# A nanobody against a Haloarcula DUF1059 protein

A leucine near the C terminus marks the binding site on the DUF1059 domain-containing protein from Haloarcula: the starting nanobody gathers aromatic rings and a valine around it. The rest of the site mixes hydrophobic and acidic side chains across helices and loops. Every structure and binding effect here is a model's prediction, and none is an experimental finding.

Target sequence: MTTDQPEIPVVCEACGTRTSVAFEDVEDAVARHNEQLHDGDPVAEVDPDVLEELADRLAKDIGLLE

Starting nanobody: QVQLQESGGGLVQPGGSLRLSCAASGFTGRVLFEYWVRQAPGEGREWVSVIRLRSGSTYYADSVKGRFTIARDNVKNTLYLLMDSLKSDDTAVYYCAALELDTRTFQYSEHWGQGTQVTVSS

Predicted starting complex, target first:
């Protein structure tokens, strides 16, 4: 069974990596990468362009816009 | 701590104009939207106008299209609502609000000002 969950790219400019993860795994993936490779510094982040798609979903969830 | 402070409300006659201001400070995450919500006596809250911060795209409720304009001064970090052709139905408390996302934890927060009263009456 395949779920059509949006994948969220986590990018790290320092490592040159781009890893797509399920929405529910994003926090752990970012934290694990930064802990393991950057001493806990917040180097890896969600791709900013993808954050705009998340913004649309959040707006719907709170009843803002259509 | 995030602070949103509205000003510019008051008493105005039908057909008149007002400009509301909302000074914002204290965000630590990414602000996705800033918006105005109003609540008339005895009614629920309704969103009035929204601006998406990244693109500057603006949105309006049907009841205010063509009469209200949302704008933002990025230098002063201040949101505005320019209200023209005011009608008695526009009488309400107007709240400034923001949707902030913590991009590390993916938790979001809605922030609200205290509200400013707009009264449109003869």
């Amino acid at each position: 069974m395949t779920t059509d969950q949006p994948e969220i790219p986590v990018v790290c400019e320092a490592c040159g990596t781009r890893t797509s993860v399920a929405f529910e795994d994003v926090e752990d993936a970012v934290a694990r990468h930064n802990e393991q490779l950057h001493d806990g510094d917040p180097v890896a982040e969600v791709d900013p362009d993808v954050l705009e798609e998340l913004a649309d979903r959040l707006a719907k969830d709170i009843g803002l816009l259509e | 701590q995030v602070q949103l402070q509205e000003s510019g409300g008051g008493l105005v006659q039908p057909g008149g104009s007002l400009r509301l201001s909302c000074a914002a400070s204290g965000f630590t995450g990414r602000v996705l939207f800033e918006y105005w919500v109003r609540q008339a006596p005895g009614e629920g809250r309704e969103w009035v106008s929204v601006i998406r911060l990244r693109s500057g795209s603006t949105y309006y409720a049907d009841s205010v299209k063509g009469r209200f304009t949302i704008a933002r001064d990025n230098v002063k970090n201040t949101l505005y609502l320019l209200m023209d052709s005011l009608k008695s139905d526009d009488t309400a408390v107007y709240y400034c609000a923001a949707l902030e996302l913590d991009t590390r934890t993916f938790q979001y927060s809605e922030h609200w000002g205290q509200g400013t009263q707009v009264t449109v009456s003869s």

Residues are numbered sequentially along each chain, not by an antibody scheme. Substitutions are always in the binder, and each candidate is compared with its parent, the best design so far.

## The CDR loops along the target's helices

Is Y35→F + R54→N + T105→R predicted to bind more tightly than the starting design? In CDR1, Y35 rests on target L64. In CDR2, R54 hydrogen-bonds to the backbone of target P48, pairs with D49 and touches E52, while T105 in CDR3 has no steady partner.

No, predicted binding is weaker. The candidate cannot be placed reliably on the target, so its contacts offer no explanation.

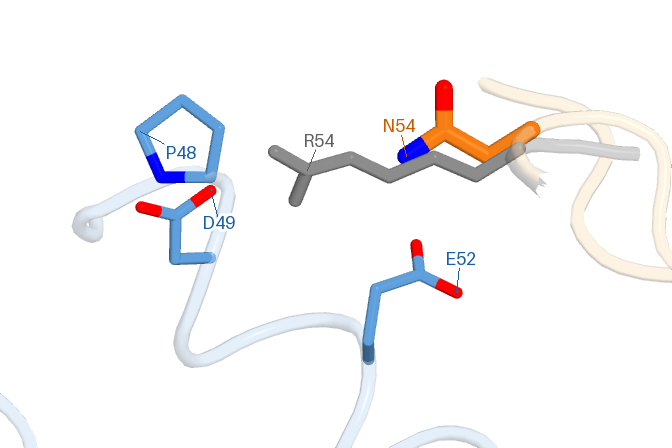
R54→N near target P48, D49 and E52, laid onto the parent's pose, with the old side chain gray, the new one orange and the target's residues blue. Here and below, any dashes link polar atoms that lie close in one sampled model; the text counts only contacts that most of the models share.

If we introduce R54→S + R104→K, does computed binding go down? Binder R54 spans target P48, D49 and E52, while R104 in CDR3 only grazes target E27 and P42.

No, it is predicted to hold steady, and the parent stays. S54 hydrogen-bonds to target E52, and K104 touches target P42 and forms a salt bridge with E45. The lost bridge to target D49 may be dispensable or compensated.

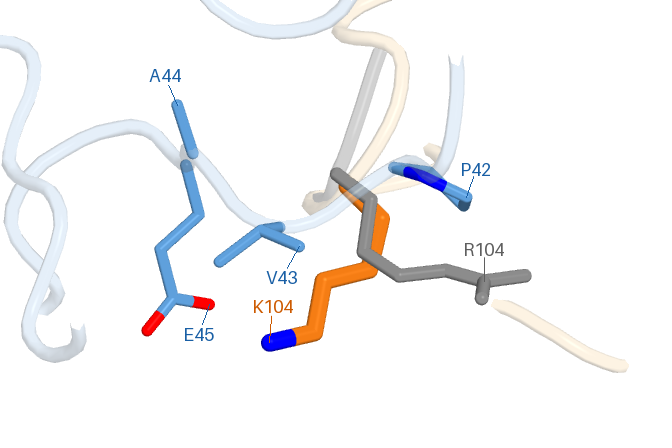
R104→K near target P42, V43, A44 and E45, with the parent laid onto the new pose.

If R54→S + S109→F + E110→Q were built, would it beat the parent? Here R54 still pairs with target D49. In CDR3, S109 has no regular contact and E110 lies against target I62.

Probably not; they are expected to be even. S54 again bonds to target E52, F109 finds no partner, and Q110 stays on target I62, although binder Y108 leaves it. A second tie suggests that the arginine at 54 is replaceable.

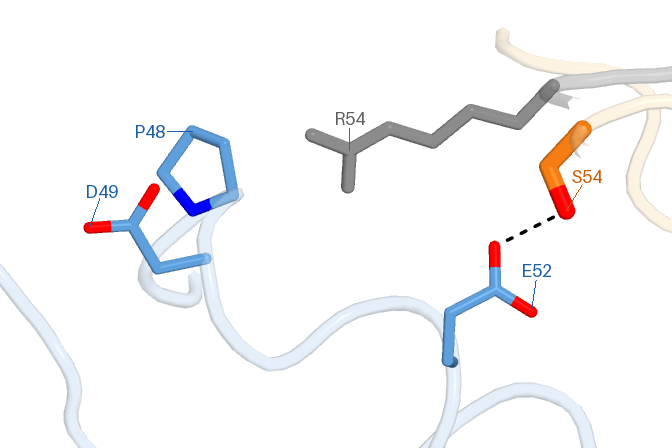
R54→S beside target P48, D49 and E52.

Is there any modelled binding penalty from R30→Q + F106→H? R30 in CDR1 leans on target L51, and F106 in CDR3 on target V26.

Yes, a penalty is predicted, and no dependable pose emerges. Polar histidine may suit a hydrophobic neighbor poorly, but either substitution could be responsible.

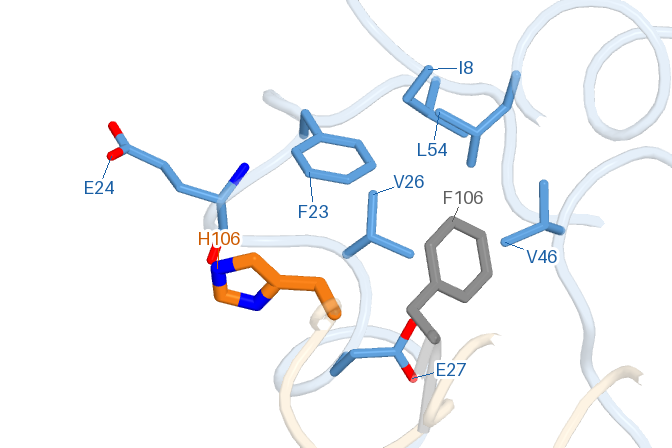
F106→H among target I8, F23, E24, V26, E27, V46 and L54.

Is R54→S + F106→L + S109→H expected to improve, impair or maintain binding? The parent's R54 reaches target P48, D49 and E52, its F106 touches target V26, and its S109 makes no lasting contact.

It likely improves predicted binding, and this candidate becomes the parent. L106 nestles among target I8, F23, V26 and V46, while neighboring R104 and T105 gain target V30 and E27. S54 bonds to target E52, H109 remains free, and framework W47 gains a hydrogen bond to the backbone of target E66. Leucine may seat CDR3 better, though this candidate alone cannot separate the substitutions.

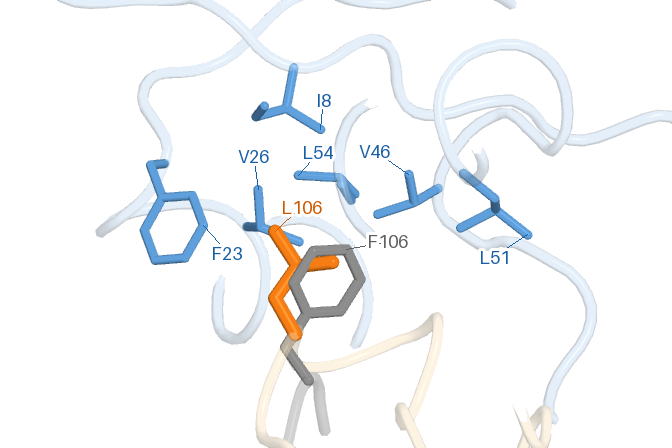
F106→L among target I8, F23, V26, V46, L51 and L54.

## The target's acidic side chains

Is R52→V + R104→E predicted to bind more tightly than the new parent? R52 in CDR2 forms salt bridges with target E52 and D56, and R104 lies across target V30, P42 and E45.

No, computed binding is far weaker, with no trustworthy pose to inspect. Removing two positive charges and placing a carboxylate near target E45 plausibly works against binding to so acidic a surface.

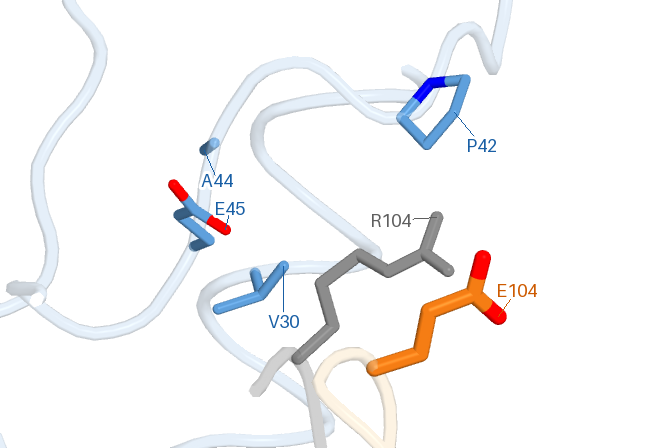
R104→E laid onto the parent's pose near target V30, P42, A44 and E45.

If we introduce R52→M alone, giving up the bridges to target E52 and D56, does modelled binding go down?

No, it holds steady in the prediction, and the parent keeps R52. Methionine lies along target E52, A55 and D56, while binder L32 and F33 gain hydrophobic contacts. This packing may offset the loss of the bridges and of the hydrogen bonds from binder W47 and S54.

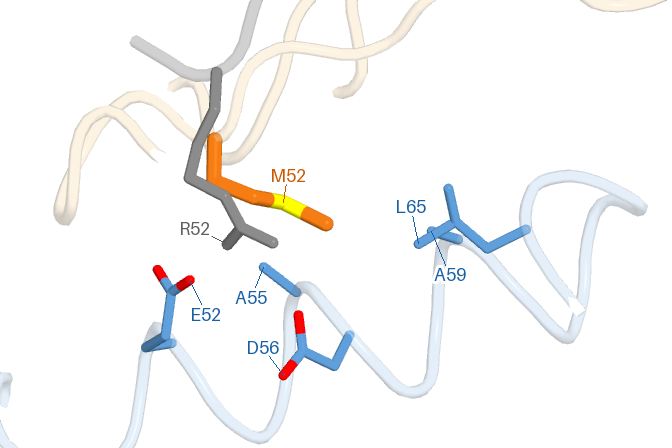
R52→M beside target E52, A55, D56, A59 and L65.

Would Q107→R, if built, beat the parent? This CDR3 glutamine has no consistent contact with the target.

Most likely, yes: predicted binding improves, and R107 is carried forward. The arginine forms a salt bridge with target E27. With no other contact changing, that charge pair is the likely reason.

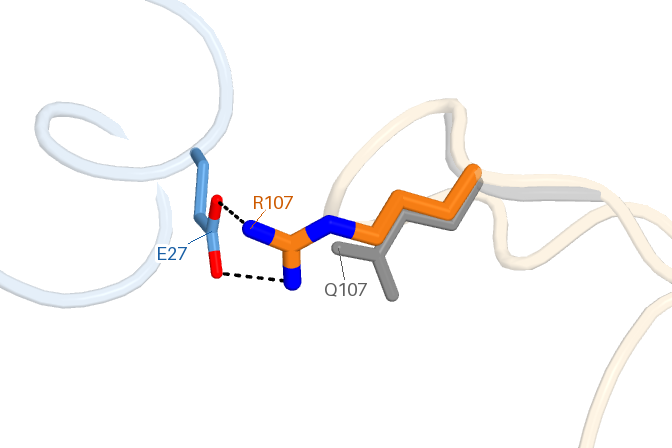
Q107→R beside target E27.

## CDR3 and the neighboring CDR1 and CDR2 contacts

Is there any penalty from L101→I + T105→Y + E110→N? Within CDR3, L101 brushes target L51, L54 and L58, T105 rests on target E27, and E110 on target I62.

Yes, a large one is predicted. I101 only skims target L54 and L58, Y105 and N110 hardly reach the old partners, and binder R104 loses target V30. The altered shapes may unseat the loop, but none can be singled out.

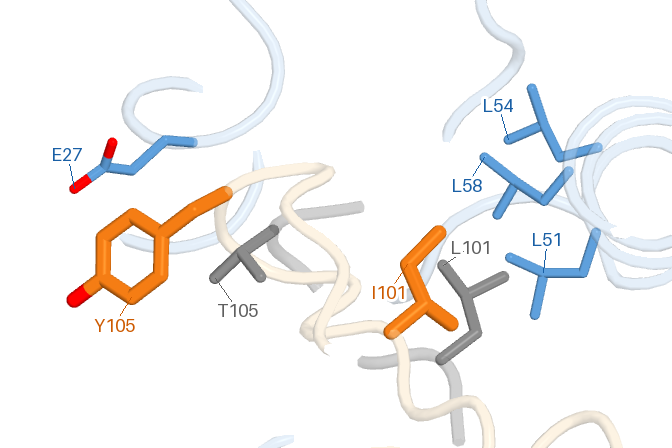
T105→Y + L101→I near target E27, L51, L54 and L58.

Should Y108→V improve, impair or maintain computed binding? This CDR3 tyrosine covers target L58 and I62.

It is expected to impair it. Valine keeps only target L58, and binder W47 loses its bond to target E66. The smaller side chain is probably too short to span both hydrophobic partners.

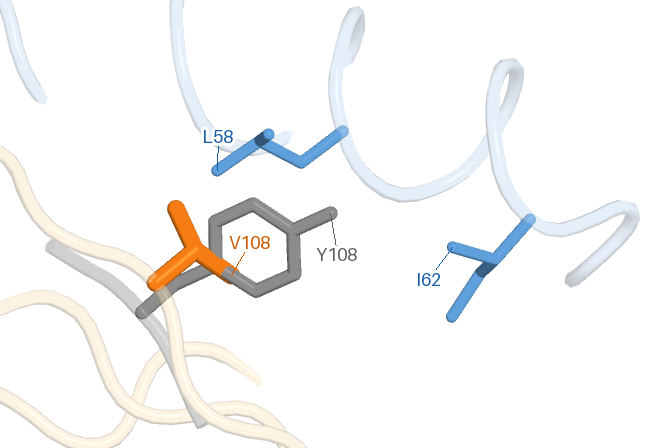
Y108→V beside target L58 and I62.

Is L32→I + R104→F expected to grip the target more tightly than the parent? L32 in CDR1 touches target A55, and R104 covers target V30, P42 and E45.

No, modelled binding is weaker. Both new side chains keep those partners, with I32 adding target E52 and F104 adding target A44, while contacts elsewhere come and go. These shifts do not explain the drop, though losing a positive charge near target E45 might.

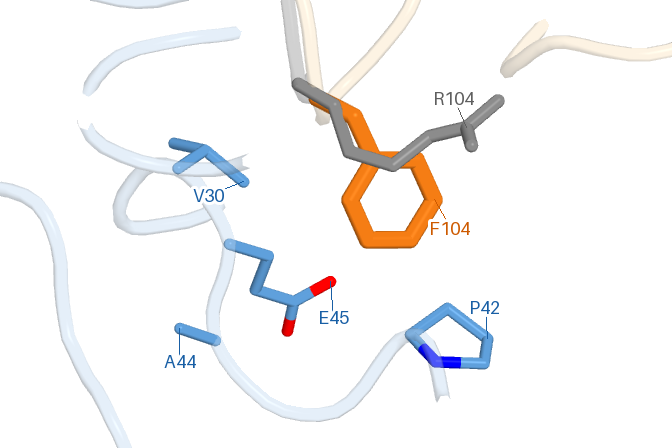
R104→F among target V30, P42, A44 and E45.

If we introduce R52→Y + T105→V + Y108→R, does computed binding go down? R52 pairs with target E52 and D56, T105 touches target E27, and Y108 spans target L58 and I62.

Yes, it is predicted to drop sharply. Y52 lies along target E52 and A55 and hydrogen-bonds to D56, while V105 scarcely meets target E27. R108 keeps target L58 but trades I62 for a salt bridge with D61. That bridge apparently cannot repay the combined losses.

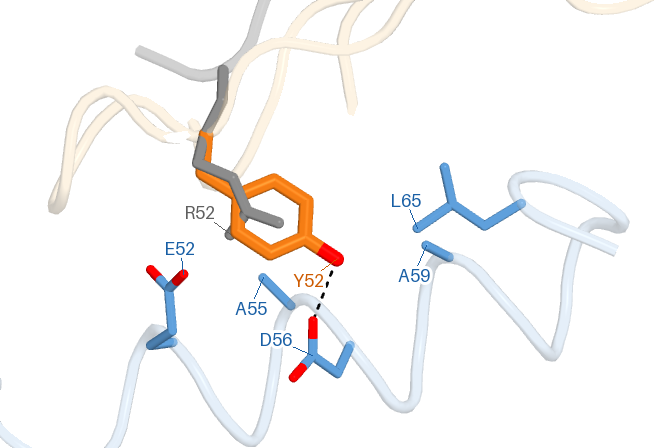
R52→Y beside target E52, A55, D56, A59 and L65.

Would L106→F, restoring the original residue, beat the parent? The leucine currently sits against target F23, V26 and V46.

Probably not; it is predicted to fall far short. Phenylalanine keeps these partners and adds target L54, but binder T103 loses its hydrogen bond to target E45 and its backbone pairing with target V46. The W47 bond to target E66 also goes. The bulkier ring may prop CDR3 away from its preferred seat.

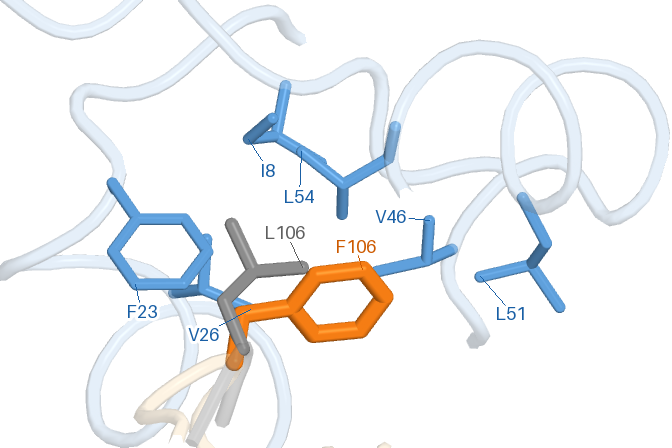
L106→F among target I8, F23, V26, V46, L51 and L54.

## The target's C-terminal helix and tail

Does Y35→N carry any predicted binding penalty? The tyrosine belongs to the cluster around target L64.

Yes, the computed penalty is large. Asparagine still touches target L64, but binder W47 loses its hold on target L65 and E66, even as binder F33 picks up target L65. The tyrosine may support the surface that cradles the tail in a way a small polar residue cannot.

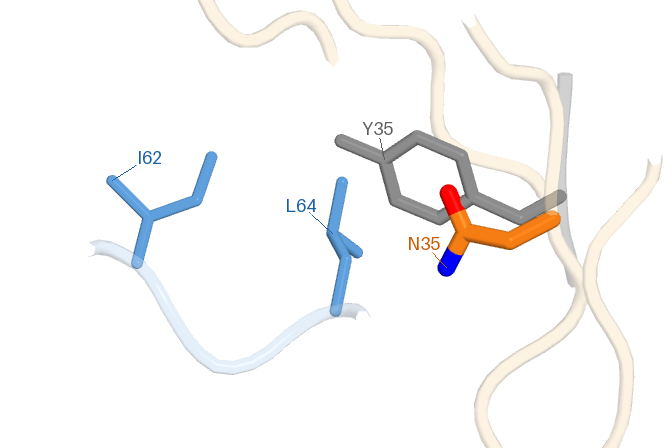
Y35→N beside target I62 and L64.

Is R52→K + R107→D expected to improve, impair or maintain binding? Both arginines form salt bridges, R52 with target E52 and D56, and R107 with target E27.

It likely impairs it, according to the model. Lysine preserves both bridges, whereas D107 has no stable contact. Charge reversal beside target E27 is the more plausible cause, although it is not tested alone.

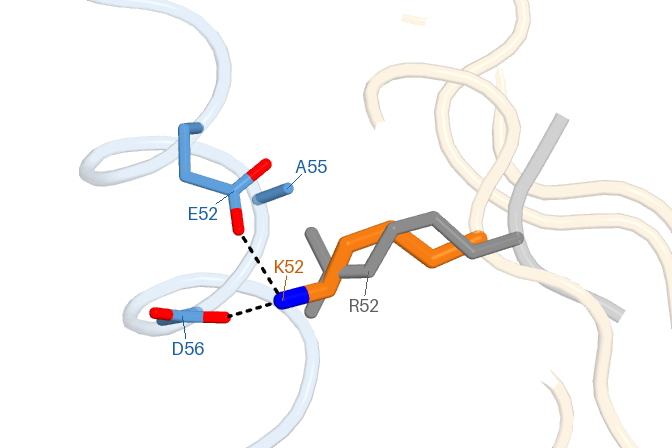
R52→K beside target E52, A55 and D56.

Is S54→E + E110→Q predicted to bind more tightly than the parent? S54 hydrogen-bonds to target E52, and E110 rests on target I62.

Yes, computed binding is tighter, and both substitutions pass into the new parent. E54 touches target E52 without the hydrogen bond, Q110 stays on target I62, and binder T103 leaves target L51. The contacts do not account for the gain, especially with two glutamates side by side.

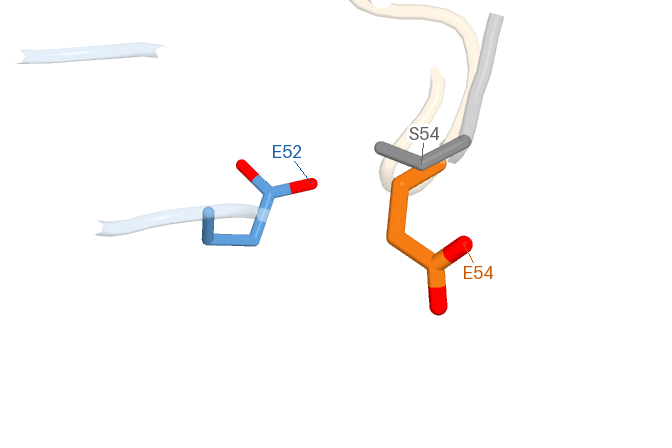
S54→E beside target E52.

## CDR3 at target F23, V26 and E27

If we introduce L106→F + R107→L, does predicted binding go down? L106 sits among target F23, V26 and V46, and R107 pairs with target E27.

Yes, modelled binding falls steeply. F106 exchanges target V46 for E27 and L54, and L107 only grazes target E27. Binder R104, T105 and Y108 lose target V30, E27 and I62, respectively. Both a displaced loop and the missing bridge may contribute.

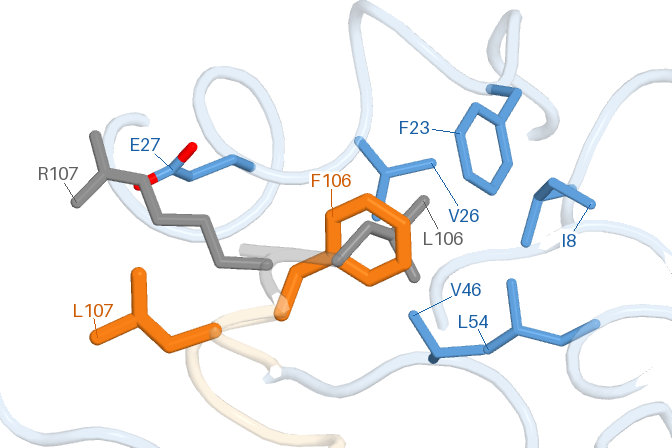
L106→F + R107→L among target I8, F23, V26, E27, V46 and L54.

Would L106→F alone beat this parent, replacing the leucine against target F23, V26 and V46 while keeping binder R107?

Probably not; its predicted binding again falls far short. The ring makes the same exchange, and the same neighboring contacts disappear. Phenylalanine is thus enough for a large computed loss, probably because its shape disturbs the surrounding loop.

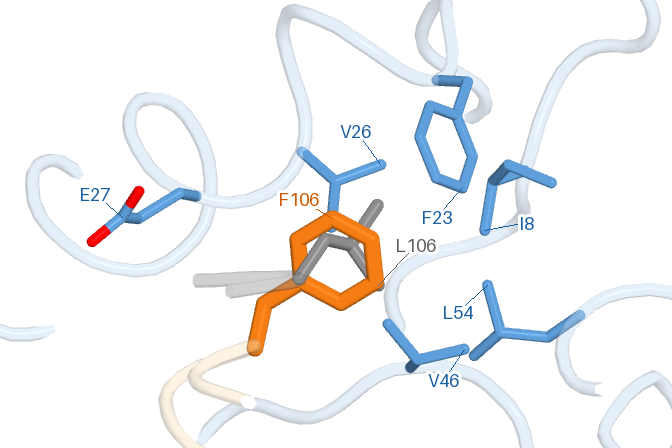
L106→F among target I8, F23, V26, E27, V46 and L54.

## The whole interface

The best design is the parent produced by S54→E + E110→Q. Relative to the start, it carries R54→E + F106→L + Q107→R + S109→H + E110→Q. It is predicted to bind far better than the starting nanobody, with moderate confidence in the modelled interface.

Final sequence: QVQLQESGGGLVQPGGSLRLSCAASGFTGRVLFEYWVRQAPGEGREWVSVIRLESGSTYYADSVKGRFTIARDNVKNTLYLLMDSLKSDDTAVYYCAALELDTRTLRYHQHWGQGTQVTVSS

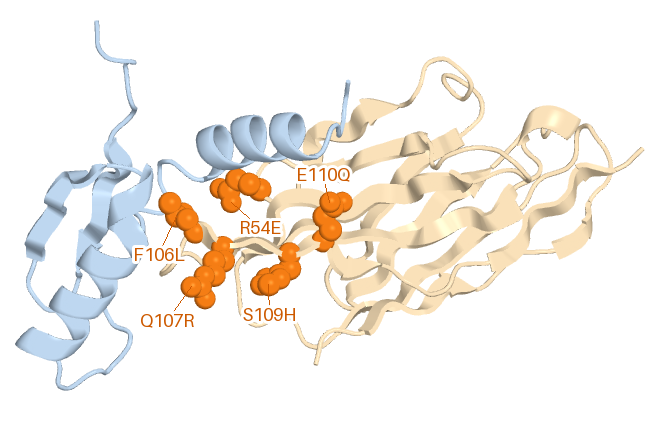
The final complex, with the target pale blue, the binder pale orange and the side chains that differ from the start as orange spheres.

The predictions most clearly favor leucine at binder position 106, against target F23, V26 and V46, and arginine at 107, paired with target E27. They also favor keeping tyrosine at 108 across target L58 and I62, and tyrosine at 35, which joins binder F33, W47 and V50 around target L64.

Binder position 52 accepts either arginine or methionine, both long and flexible, along target E52 and D56. Arginine at 104, threonine at 105, glutamate at 54 and glutamine at 110 are supported only by combined substitutions, and 109 shows no steady contact.

The predictions argue against phenylalanine at 106, small replacements for either tyrosine and, less directly, acidic residues at 104 or 107. They favor side chains that let their neighbors stay seated, since an extra contact at one position can come with losses along the whole loop.